# Side-chain changes in a minibinder against a DUF3426 domain-containing protein

The target was a DUF3426 domain-containing protein from a Porticoccaceae bacterium.

Target sequence: MKSVLEKVFHGALYGLGFGIIVGGIFYYLTNRLSNEAMSQFSTAPDAVEISSHRKLERDGKLLILGELKNTSDDDARGIWVTVDLYLDNEFVKQCEESVRGTLAPGESRNVEISCGGGCKNNPIVEHDTYEIFITSY

Starting binder sequence: SLMIDMIKFQIRQINKQIRQVQKALRKLKAKLKEAKEEAEEEGDTRESRKEIRKLTMQIRRLEPIEARLMMVLSMLNSFLAAVKAAAAAS

The two are predicted to dock like this:
């Protein structure tokens, strides 16, 4: 009678197939979640410089435009740019923006930091100066 | 089994990542403590308030990263336990 041995063999194959699929999905999801978390963790926090920046008020929005440059020999990721707004030497508001993806060695990239406007719950605050700096980890 | 070995490898990798983030958090928290103590002893300045804001923001960015990694570790540990239990039952 081949039926008992054949049933055991088919059950083993079905279990192996299920395990491979479930394990593969679980491996992919856990790996993806950890990679996404680590994508915000900078590997070279001192490698990126702000090469130029300017303020732009347009269409009721306050924007700080900056150019970043990776001056290192390594990829740079997890880069955040912060703008502090001041009025009479007093801090009044902070704005921030993350740089998506990775900057290759020597790569320059433009970043746009929104500092208010465009809706009534985030009006442009009165200010006379600003500072811009990298705040990666 | 191969599956158990793969999960263990992932656990080792996630623990390495957690240690990296925790090391960075400890450094930032120590720097924040020092910055707050200096501001109290020598007085608030624009520069000291900026440093405190910067360190606070950096810590607030890393804490969710650590939390996410800890969640992944918990998921991996639970899955490993389930796979081991299934293997022991067979």
């Amino acid at each position: 009678m081949k039926s008992v041995l054949e049933k055991v063999f088919h059950g083993a194959l079905y279990g192996l197939g299920f395990g491979i699929i479930v394990g593969g999905i679980f491996y992919y999801l856990t790996n993806r979640l950890s990679n996404e978390a680590m994508s915000q963790f900078s590997t070279a926090p001192d490698a990126v410089e702000i090469s130029s920046h300017r303020k732009l008020e347009r269409d009721g929005k306050l924007l700080i435009l900056g150019e970043l440059k990776n001056t290192s020999d390594d990829d740079a990721r997890g880069i955040w740019v912060t703008v502090d707004l001041y009025l009479d030497n007093e801090f009044v508001k902070q704005c921030e923006e993350s740089v998506r993806g990775t900057l290759a060695p020597g790569e320059s990239r433009n970043v746009e930091i929104s500092c208010g406007g465009g809706c009534k719950n985030n009006p442009i605050v009165e200010h006379d100066t600003y500072e811009i700096f990298i705040t990666s980890y | 089994s191969l599956m158990i070995d793969m999960i263990k490898f992932q656990i080792r990798q996630i623990n390495k990542q957690i240690r990296q983030v925790q090391k960075a958090l400890r450094k930032l928290k120590a720097k924040l403590k020092e910055a707050k103590e200096e501001a109290e002893e020598e007085g608030d300045t624009r520069e000291s308030r900026k440093e405190i804001r910067k360190l606070t923001m950096q810590i607030r960015r890393l804490e969710p990263i650590e939390a996410r990694l800890m969640m992944v570790l918990s998921m991996l540990n639970s899955f490993l336990a389930a796979v081991k239990a299934a293997a022991a039952a067979s």

All structures and binding effects here are computed estimates that await experimental confirmation.

## The target's helical surface

The first mutant changed binder Val21 to Ile and Leu69 to Tyr. Valine had rested on target Phe41, and leucine on target Ser34, Ala37 and Met38. The pair loosened the predicted hold relative to the starting design. Ile21 still met Phe41, but Tyr69 kept only Ala37, suggesting that its ring fitted poorly there.

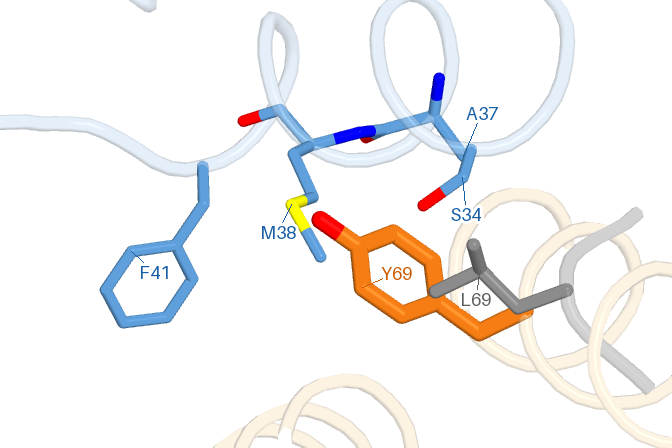
Binder Leu69 to Tyr near target Ser34, Ala37, Met38 and Phe41, with the old side chain gray, the new one orange and target residues blue. Each close-up shows one of several predicted models, with close polar atoms joined by dashes; the text follows the consensus of the predictions, so the two can differ.

Binder Val72, which lay against target Thr30 and Leu33, was changed to Gln. This left predicted affinity about the same, and the starting design was retained. Glutamine contacted Leu33 and Ser34, so the site apparently tolerated a flexible polar side chain.

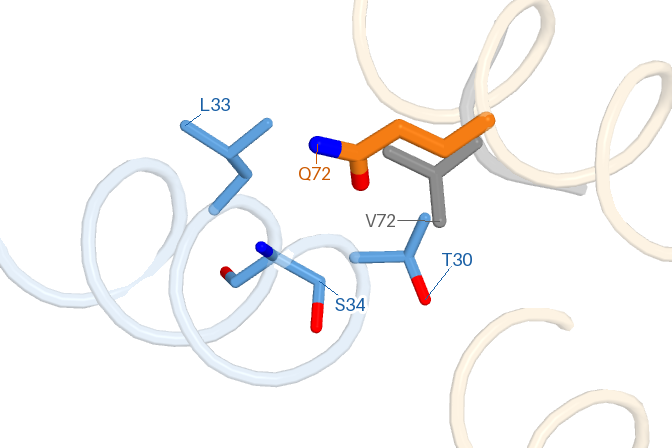
Binder Val72 to Gln beside target Thr30, Leu33 and Ser34.

## The target's strands and the Phe26 patch

The next mutant combined binder Arg46 to Val with Met57 to Leu. Arginine had contacted target Tyr86, hydrogen-bonded to Asn89 and formed a salt bridge with Glu131, while methionine lay on target Thr82 and Gln94. Predicted binding held steady, and neither change was kept. Leu57 met Thr82 and Thr135, whereas Val46 only grazed Asn89, implying that the arginine's bonds were dispensable.

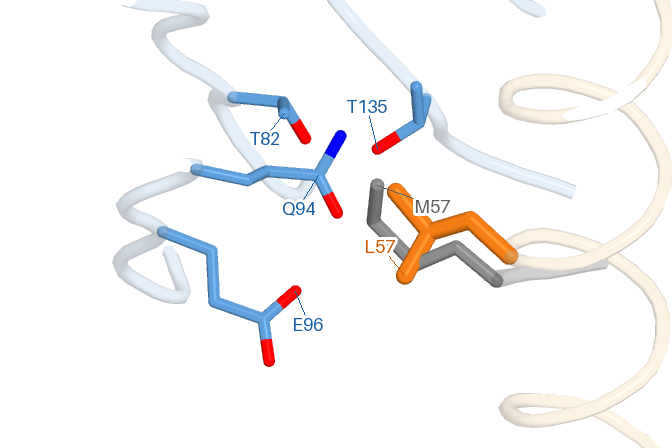
Binder Met57 to Leu near target Thr82, Gln94, Glu96 and Thr135.

Binder Arg53 to Met was paired with Phe79 to Gln. The arginine had bridged to target Asp84, hydrogen-bonded to Tyr86 and leaned on Phe91, and the phenylalanine had lain against target Phe26. The modelled hold became far looser. No reliable bound arrangement emerged, so the loss of either the charge or the aromatic ring could have been responsible.

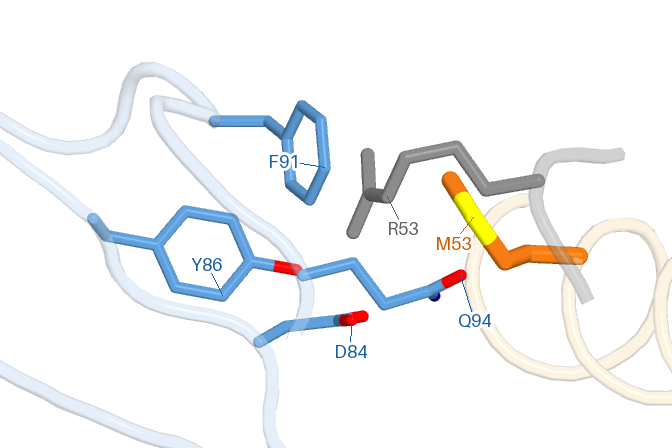
Binder Arg53 to Met near target Asp84, Tyr86, Phe91 and Gln94.

Binder Leu76, a neighbor of target Thr30, was changed to Ile. This increased predicted affinity, and the mutant became the best design so far. Isoleucine kept the Thr30 contact, and binder Gln58 gained one with target Tyr137. Branching closer to the backbone may have improved the fit, although the contacts did not establish this.

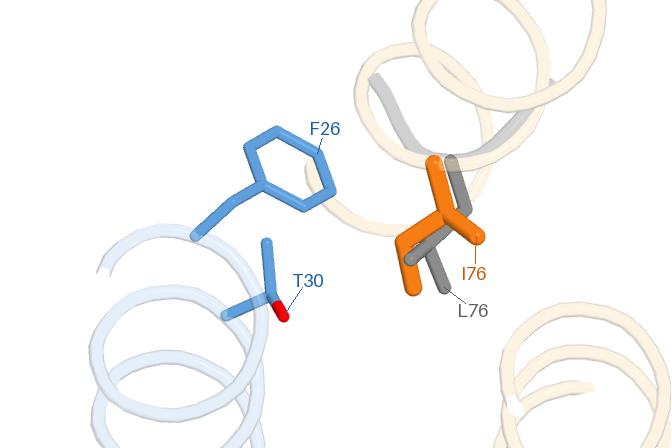
Binder Leu76 to Ile beside target Phe26 and Thr30.

On the Ile76 background, binder Met57 to Leu was combined with Met75 to Glu. Met57 had covered target Thr82, Gln94 and Thr135, while Met75 had brushed target Phe26, Thr30 and Leu33. Computed binding worsened. Both replacements made only marginal contact. Because Leu57 had been tolerated earlier, the charge of Glu75 beside a hydrophobic patch was the likelier cause.

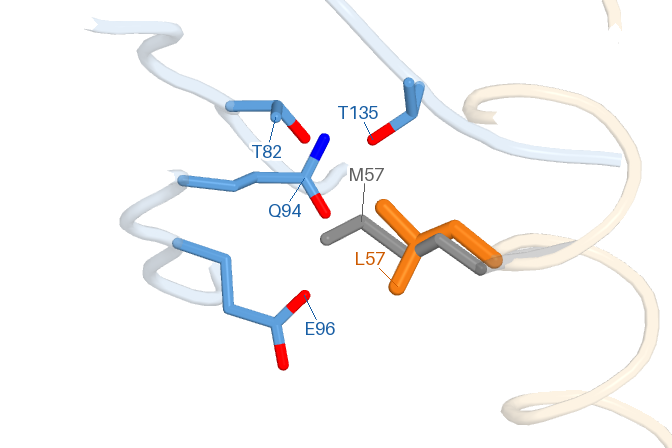
Binder Met57 to Leu among target Thr82, Gln94, Glu96 and Thr135.

## The first binder helix and its partner

Binder Gln10 to Thr was introduced with Arg46 to Leu. Glutamine had lain on target Tyr27 and hydrogen-bonded to Thr30 and Asn31, and arginine had engaged target Tyr86, Asn89 and Glu131. The predicted grip was much weaker than in the best design so far. Leu46 had no lasting contact, and Thr10 scarcely reached glutamine's partners. Since Arg46 had been replaceable before, threonine's short reach was the stronger suspect.

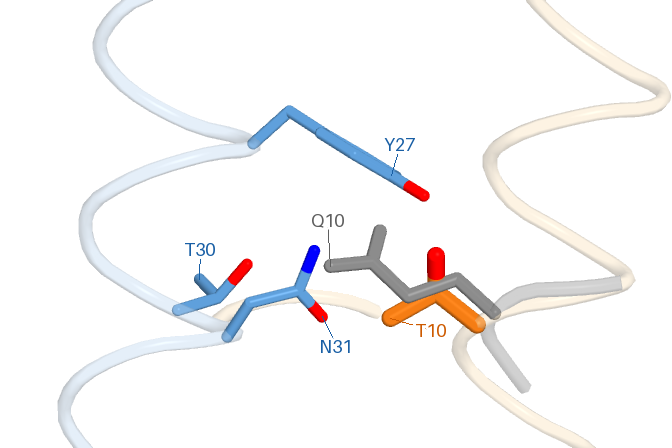
Binder Gln10 to Thr near target Tyr27, Thr30 and Asn31.

Binder Val21 to Asn and Lys54 to Glu altered residues resting on target Phe41 and Phe133, respectively. Together they sharply decreased predicted affinity. Neither new residue maintained contact, the binder shifted, and its Lys50 lost a salt bridge to target Glu131. Asparagine probably suited the aromatic surface poorly, and glutamate may have been repelled by the acidic strand face.

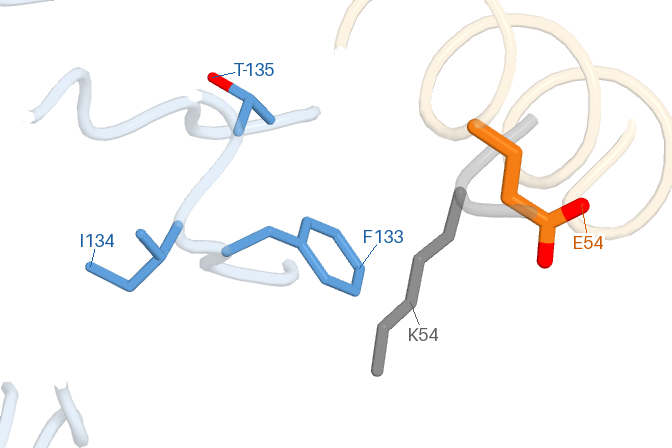
Binder Lys54 to Glu near target Phe133, Ile134 and Thr135.

Another mutant changed binder Gln20 to Lys and Arg49 to His. Glutamine had contacted target Phe41, while arginine had only skimmed target Asn89 and Glu90. Modelled binding was essentially steady, and the pair was set aside. Lys20 grazed Phe41 and His49 had no persistent partner, suggesting that both positions were peripheral.

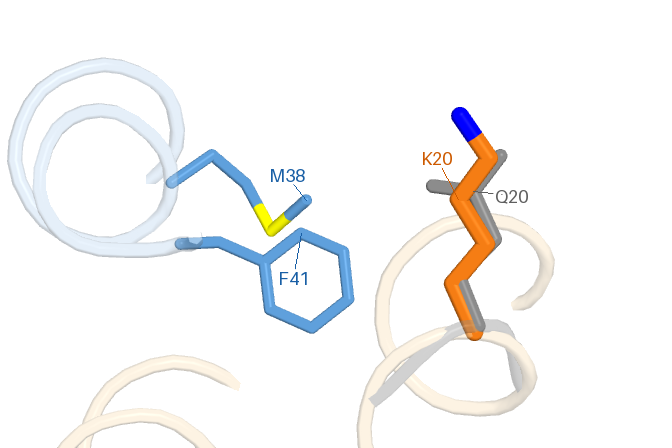
Binder Gln20 to Lys beside target Met38 and Phe41.

Binder Glu38, which had no stable target contact, was changed to Asp. The predicted hold stayed much as it was, and the change was not kept. Aspartate also remained out of contact and preserved the charge, which presumably explained the result.

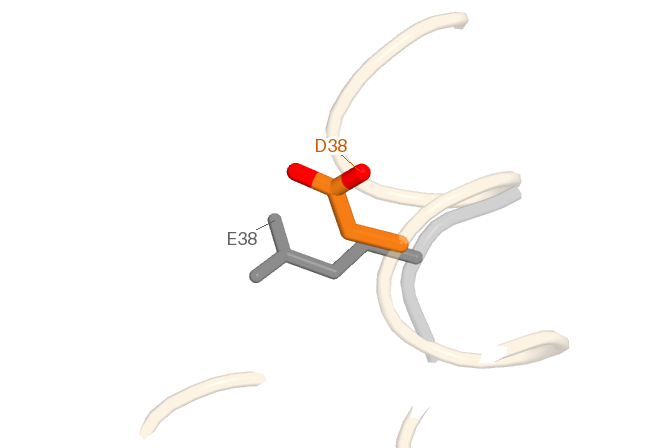
Binder Glu38 to Asp, with no target residue close enough to be drawn.

Binder Gln10 to His was combined with Pro64 to Asn. Glutamine had engaged target Tyr27, Thr30 and Asn31, whereas proline had no regular partner. The pair increased predicted affinity, and both changes joined Ile76 in the best design so far. His10 lay against Tyr27 and Asn31 and kept the Thr30 hydrogen bond, while Asn64 stayed clear of the target. Histidine's polar ring may have fitted well, or removing proline may have relaxed the second helix; the effects were not separated.

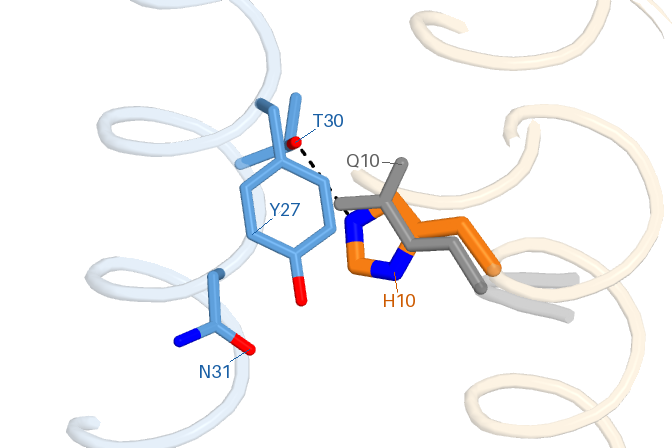
Binder Gln10 to His beside target Tyr27, Thr30 and Asn31.

## Along the second binder helix

The following mutant changed binder Val72 to Trp and Phe79 to Ile. Valine had touched target Thr30 and Leu33, and phenylalanine target Phe26. Computed binding worsened greatly. Ile79 still met Phe26, but Trp72 kept only Leu33, and binder Leu69 lost target Ser34 and Met38. Tryptophan may have wedged the helices apart, although the missing ring at 79 could also have contributed.

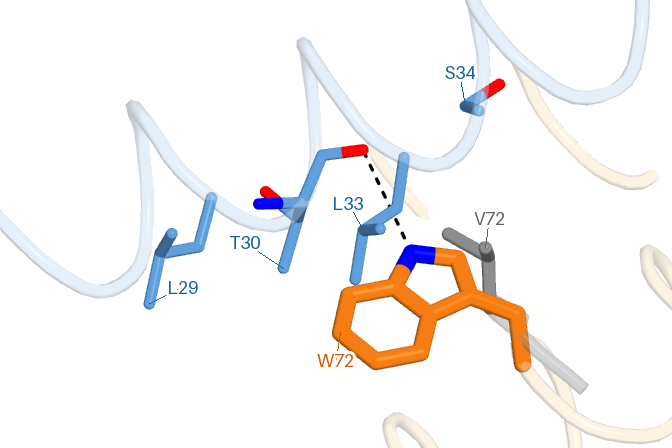
Binder Val72 to Trp near target Leu29, Thr30, Leu33 and Ser34.

Binder Arg53 to Lys was paired with Ile65 to Val. Arginine had engaged target Asp84, Tyr86 and Phe91, and isoleucine had spanned target Ala37, Gln40 and Phe41. The predicted hold loosened. Lys53 turned toward target Thr82, Gln94, Glu96 and Phe133, while Val65 retained only Ala37. Positive charge alone may not have replaced arginine's branched bonding group, and valine may have been too small.

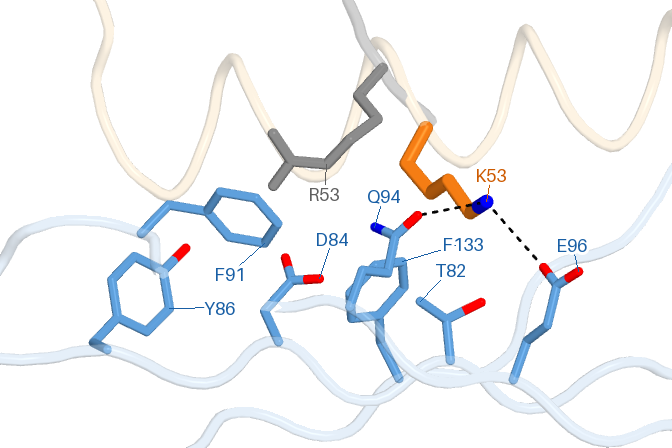
Binder Arg53 to Lys among target Thr82, Asp84, Tyr86, Phe91, Gln94, Glu96 and Phe133.

Binder Ile65 to Leu and Phe79 to Met replaced the residues lying on target Ala37, Gln40 and Phe41, and on target Phe26, respectively. Predicted affinity fell steeply. Leu65 lost Gln40 and Met79 still touched Phe26. Such modest contact differences did not explain the size of the drop, though side-chain shape may have mattered.

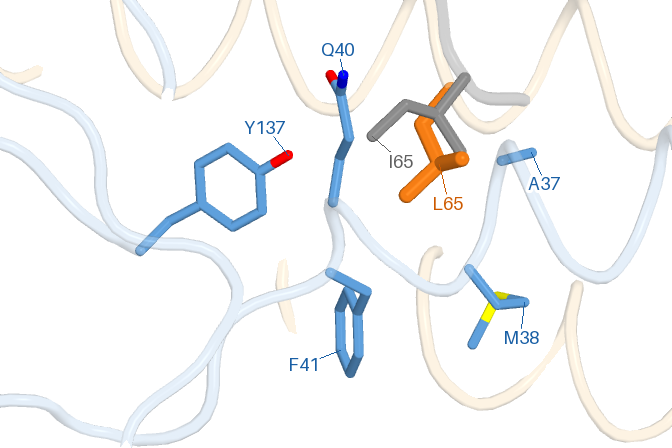
Binder Ile65 to Leu near target Ala37, Met38, Gln40, Phe41 and Tyr137.

Binder Arg53 to Val was introduced with Met57 to Leu. Arginine had met target Asp84, Tyr86 and Phe91, and methionine target Thr82, Gln94 and Thr135. Modelled binding worsened. Both new residues made only glancing contact, although binder Arg49 took over Asp84 and Phe91. Given the earlier tolerance of Leu57, losing Arg53 probably mattered more.

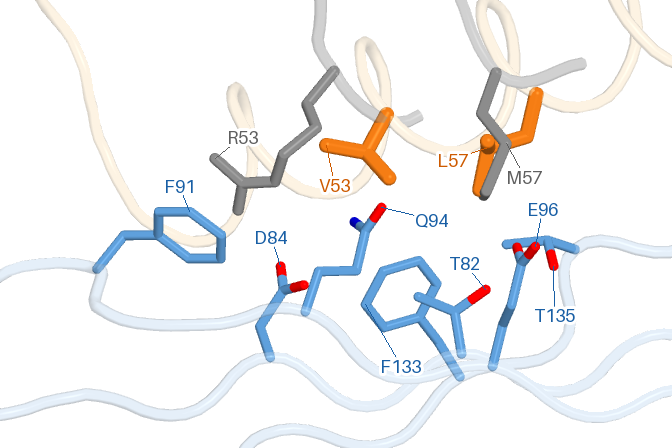
Binder Met57 to Leu and Arg53 to Val near target Thr82, Asp84, Phe91, Gln94, Glu96, Phe133 and Thr135.

## Polar contacts on the target's helix and strands

Binder His10 to Tyr was combined with Arg68 to Trp. Histidine had engaged target Tyr27, Thr30 and Asn31, while arginine had rested on target Ala37 and hydrogen-bonded to Gln40. The predicted hold was far looser. Tyr10 bonded to Thr30 and the Asn31 backbone, and Trp68 gave up Gln40 for target Leu33. Binder Val72 lost Thr30, hinting that the larger rings disturbed neighboring packing.

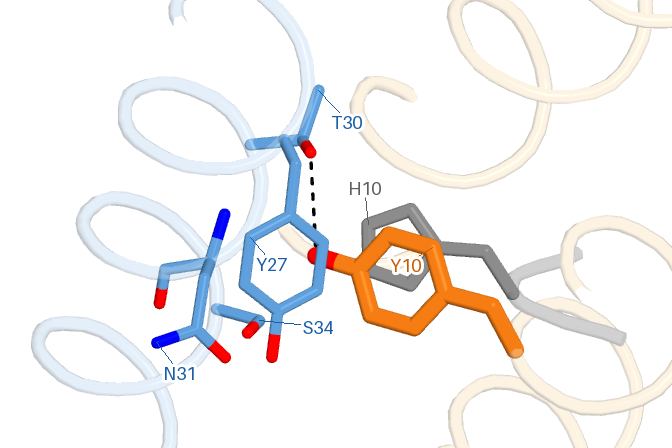
Binder His10 to Tyr beside target Tyr27, Thr30, Asn31 and Ser34.

Binder Arg68, the partner of target Ala37 and Gln40, was then changed to His alone. This decreased predicted affinity. Histidine only brushed Ala37 and, like tryptophan, missed Gln40, suggesting that the position needed a long, flexible hydrogen-bond donor.

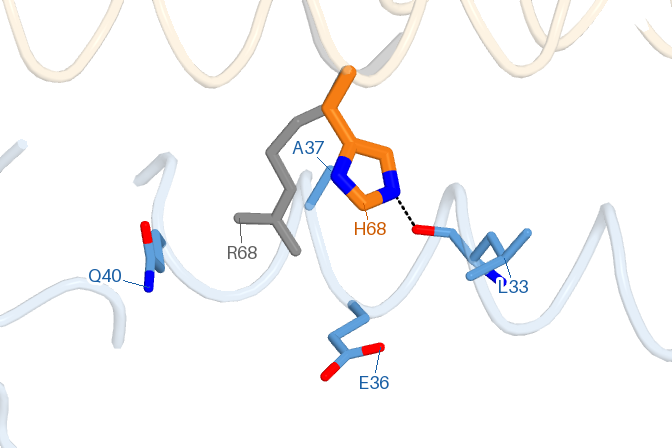
Binder Arg68 to His near target Leu33, Glu36, Ala37 and Gln40.

Binder Ile14 to Gln was paired with Arg53 to Asn. Isoleucine had skimmed target Ser34, and arginine had engaged target Asp84, Tyr86 and Phe91. Computed binding worsened markedly. Gln14 gained a hydrogen bond to Ser34, but Asn53 had no enduring contact. Asparagine was probably too short, though a polar residue at 14 may also have been costly.

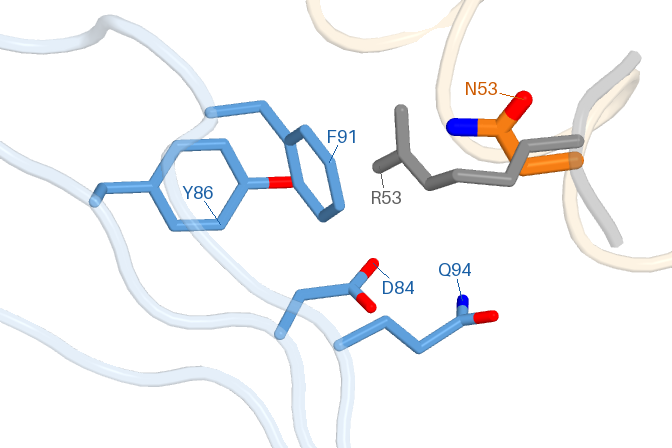
Binder Arg53 to Asn near target Asp84, Tyr86, Phe91 and Gln94.

## The interface as a whole

The best design overall carried binder Gln10 to His, Pro64 to Asn and Leu76 to Ile. It was predicted to bind far better than the starting design, with a confidently modelled interface.

Final binder sequence: SLMIDMIKFHIRQINKQIRQVQKALRKLKAKLKEAKEEAEEEGDTRESRKEIRKLTMQIRRLENIEARLMMVLSMINSFLAAVKAAAAAS

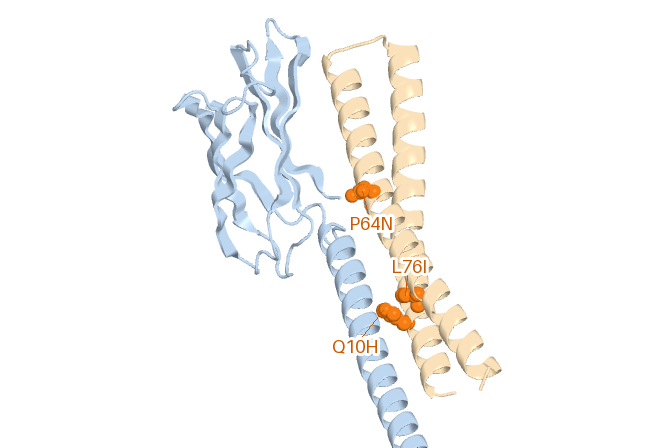
The final complex, with the target pale blue, the binder pale orange and side chains differing from the start as orange spheres.

Along the target's helical surface and adjoining Phe41, the predictions favored moderately sized hydrophobic binder residues: Val21, Ile65, Leu69 and Ile76, with Phe79 against target Phe26. Position 72 accepted valine or glutamine. They also favored binder Arg68 reaching target Gln40, and His10 bonding to target Thr30, the latter introduced together with Asn64.

On the target's strands, the predictions favored basic binder residues, notably Arg53 at target Asp84, Tyr86 and Phe91. Binder Lys50 and Arg61 bridged to target Glu131 and Glu96 but were never varied, while positions 20, 38, 46, 49 and 57 showed some tolerance.

The predictions disfavored histidine at binder position 68. On the weaker evidence of paired changes, they also argued against replacing Arg53 or Phe79, short side chains at 10, large rings at 10, 68, 69 or 72, and acidic residues at 54 or 75.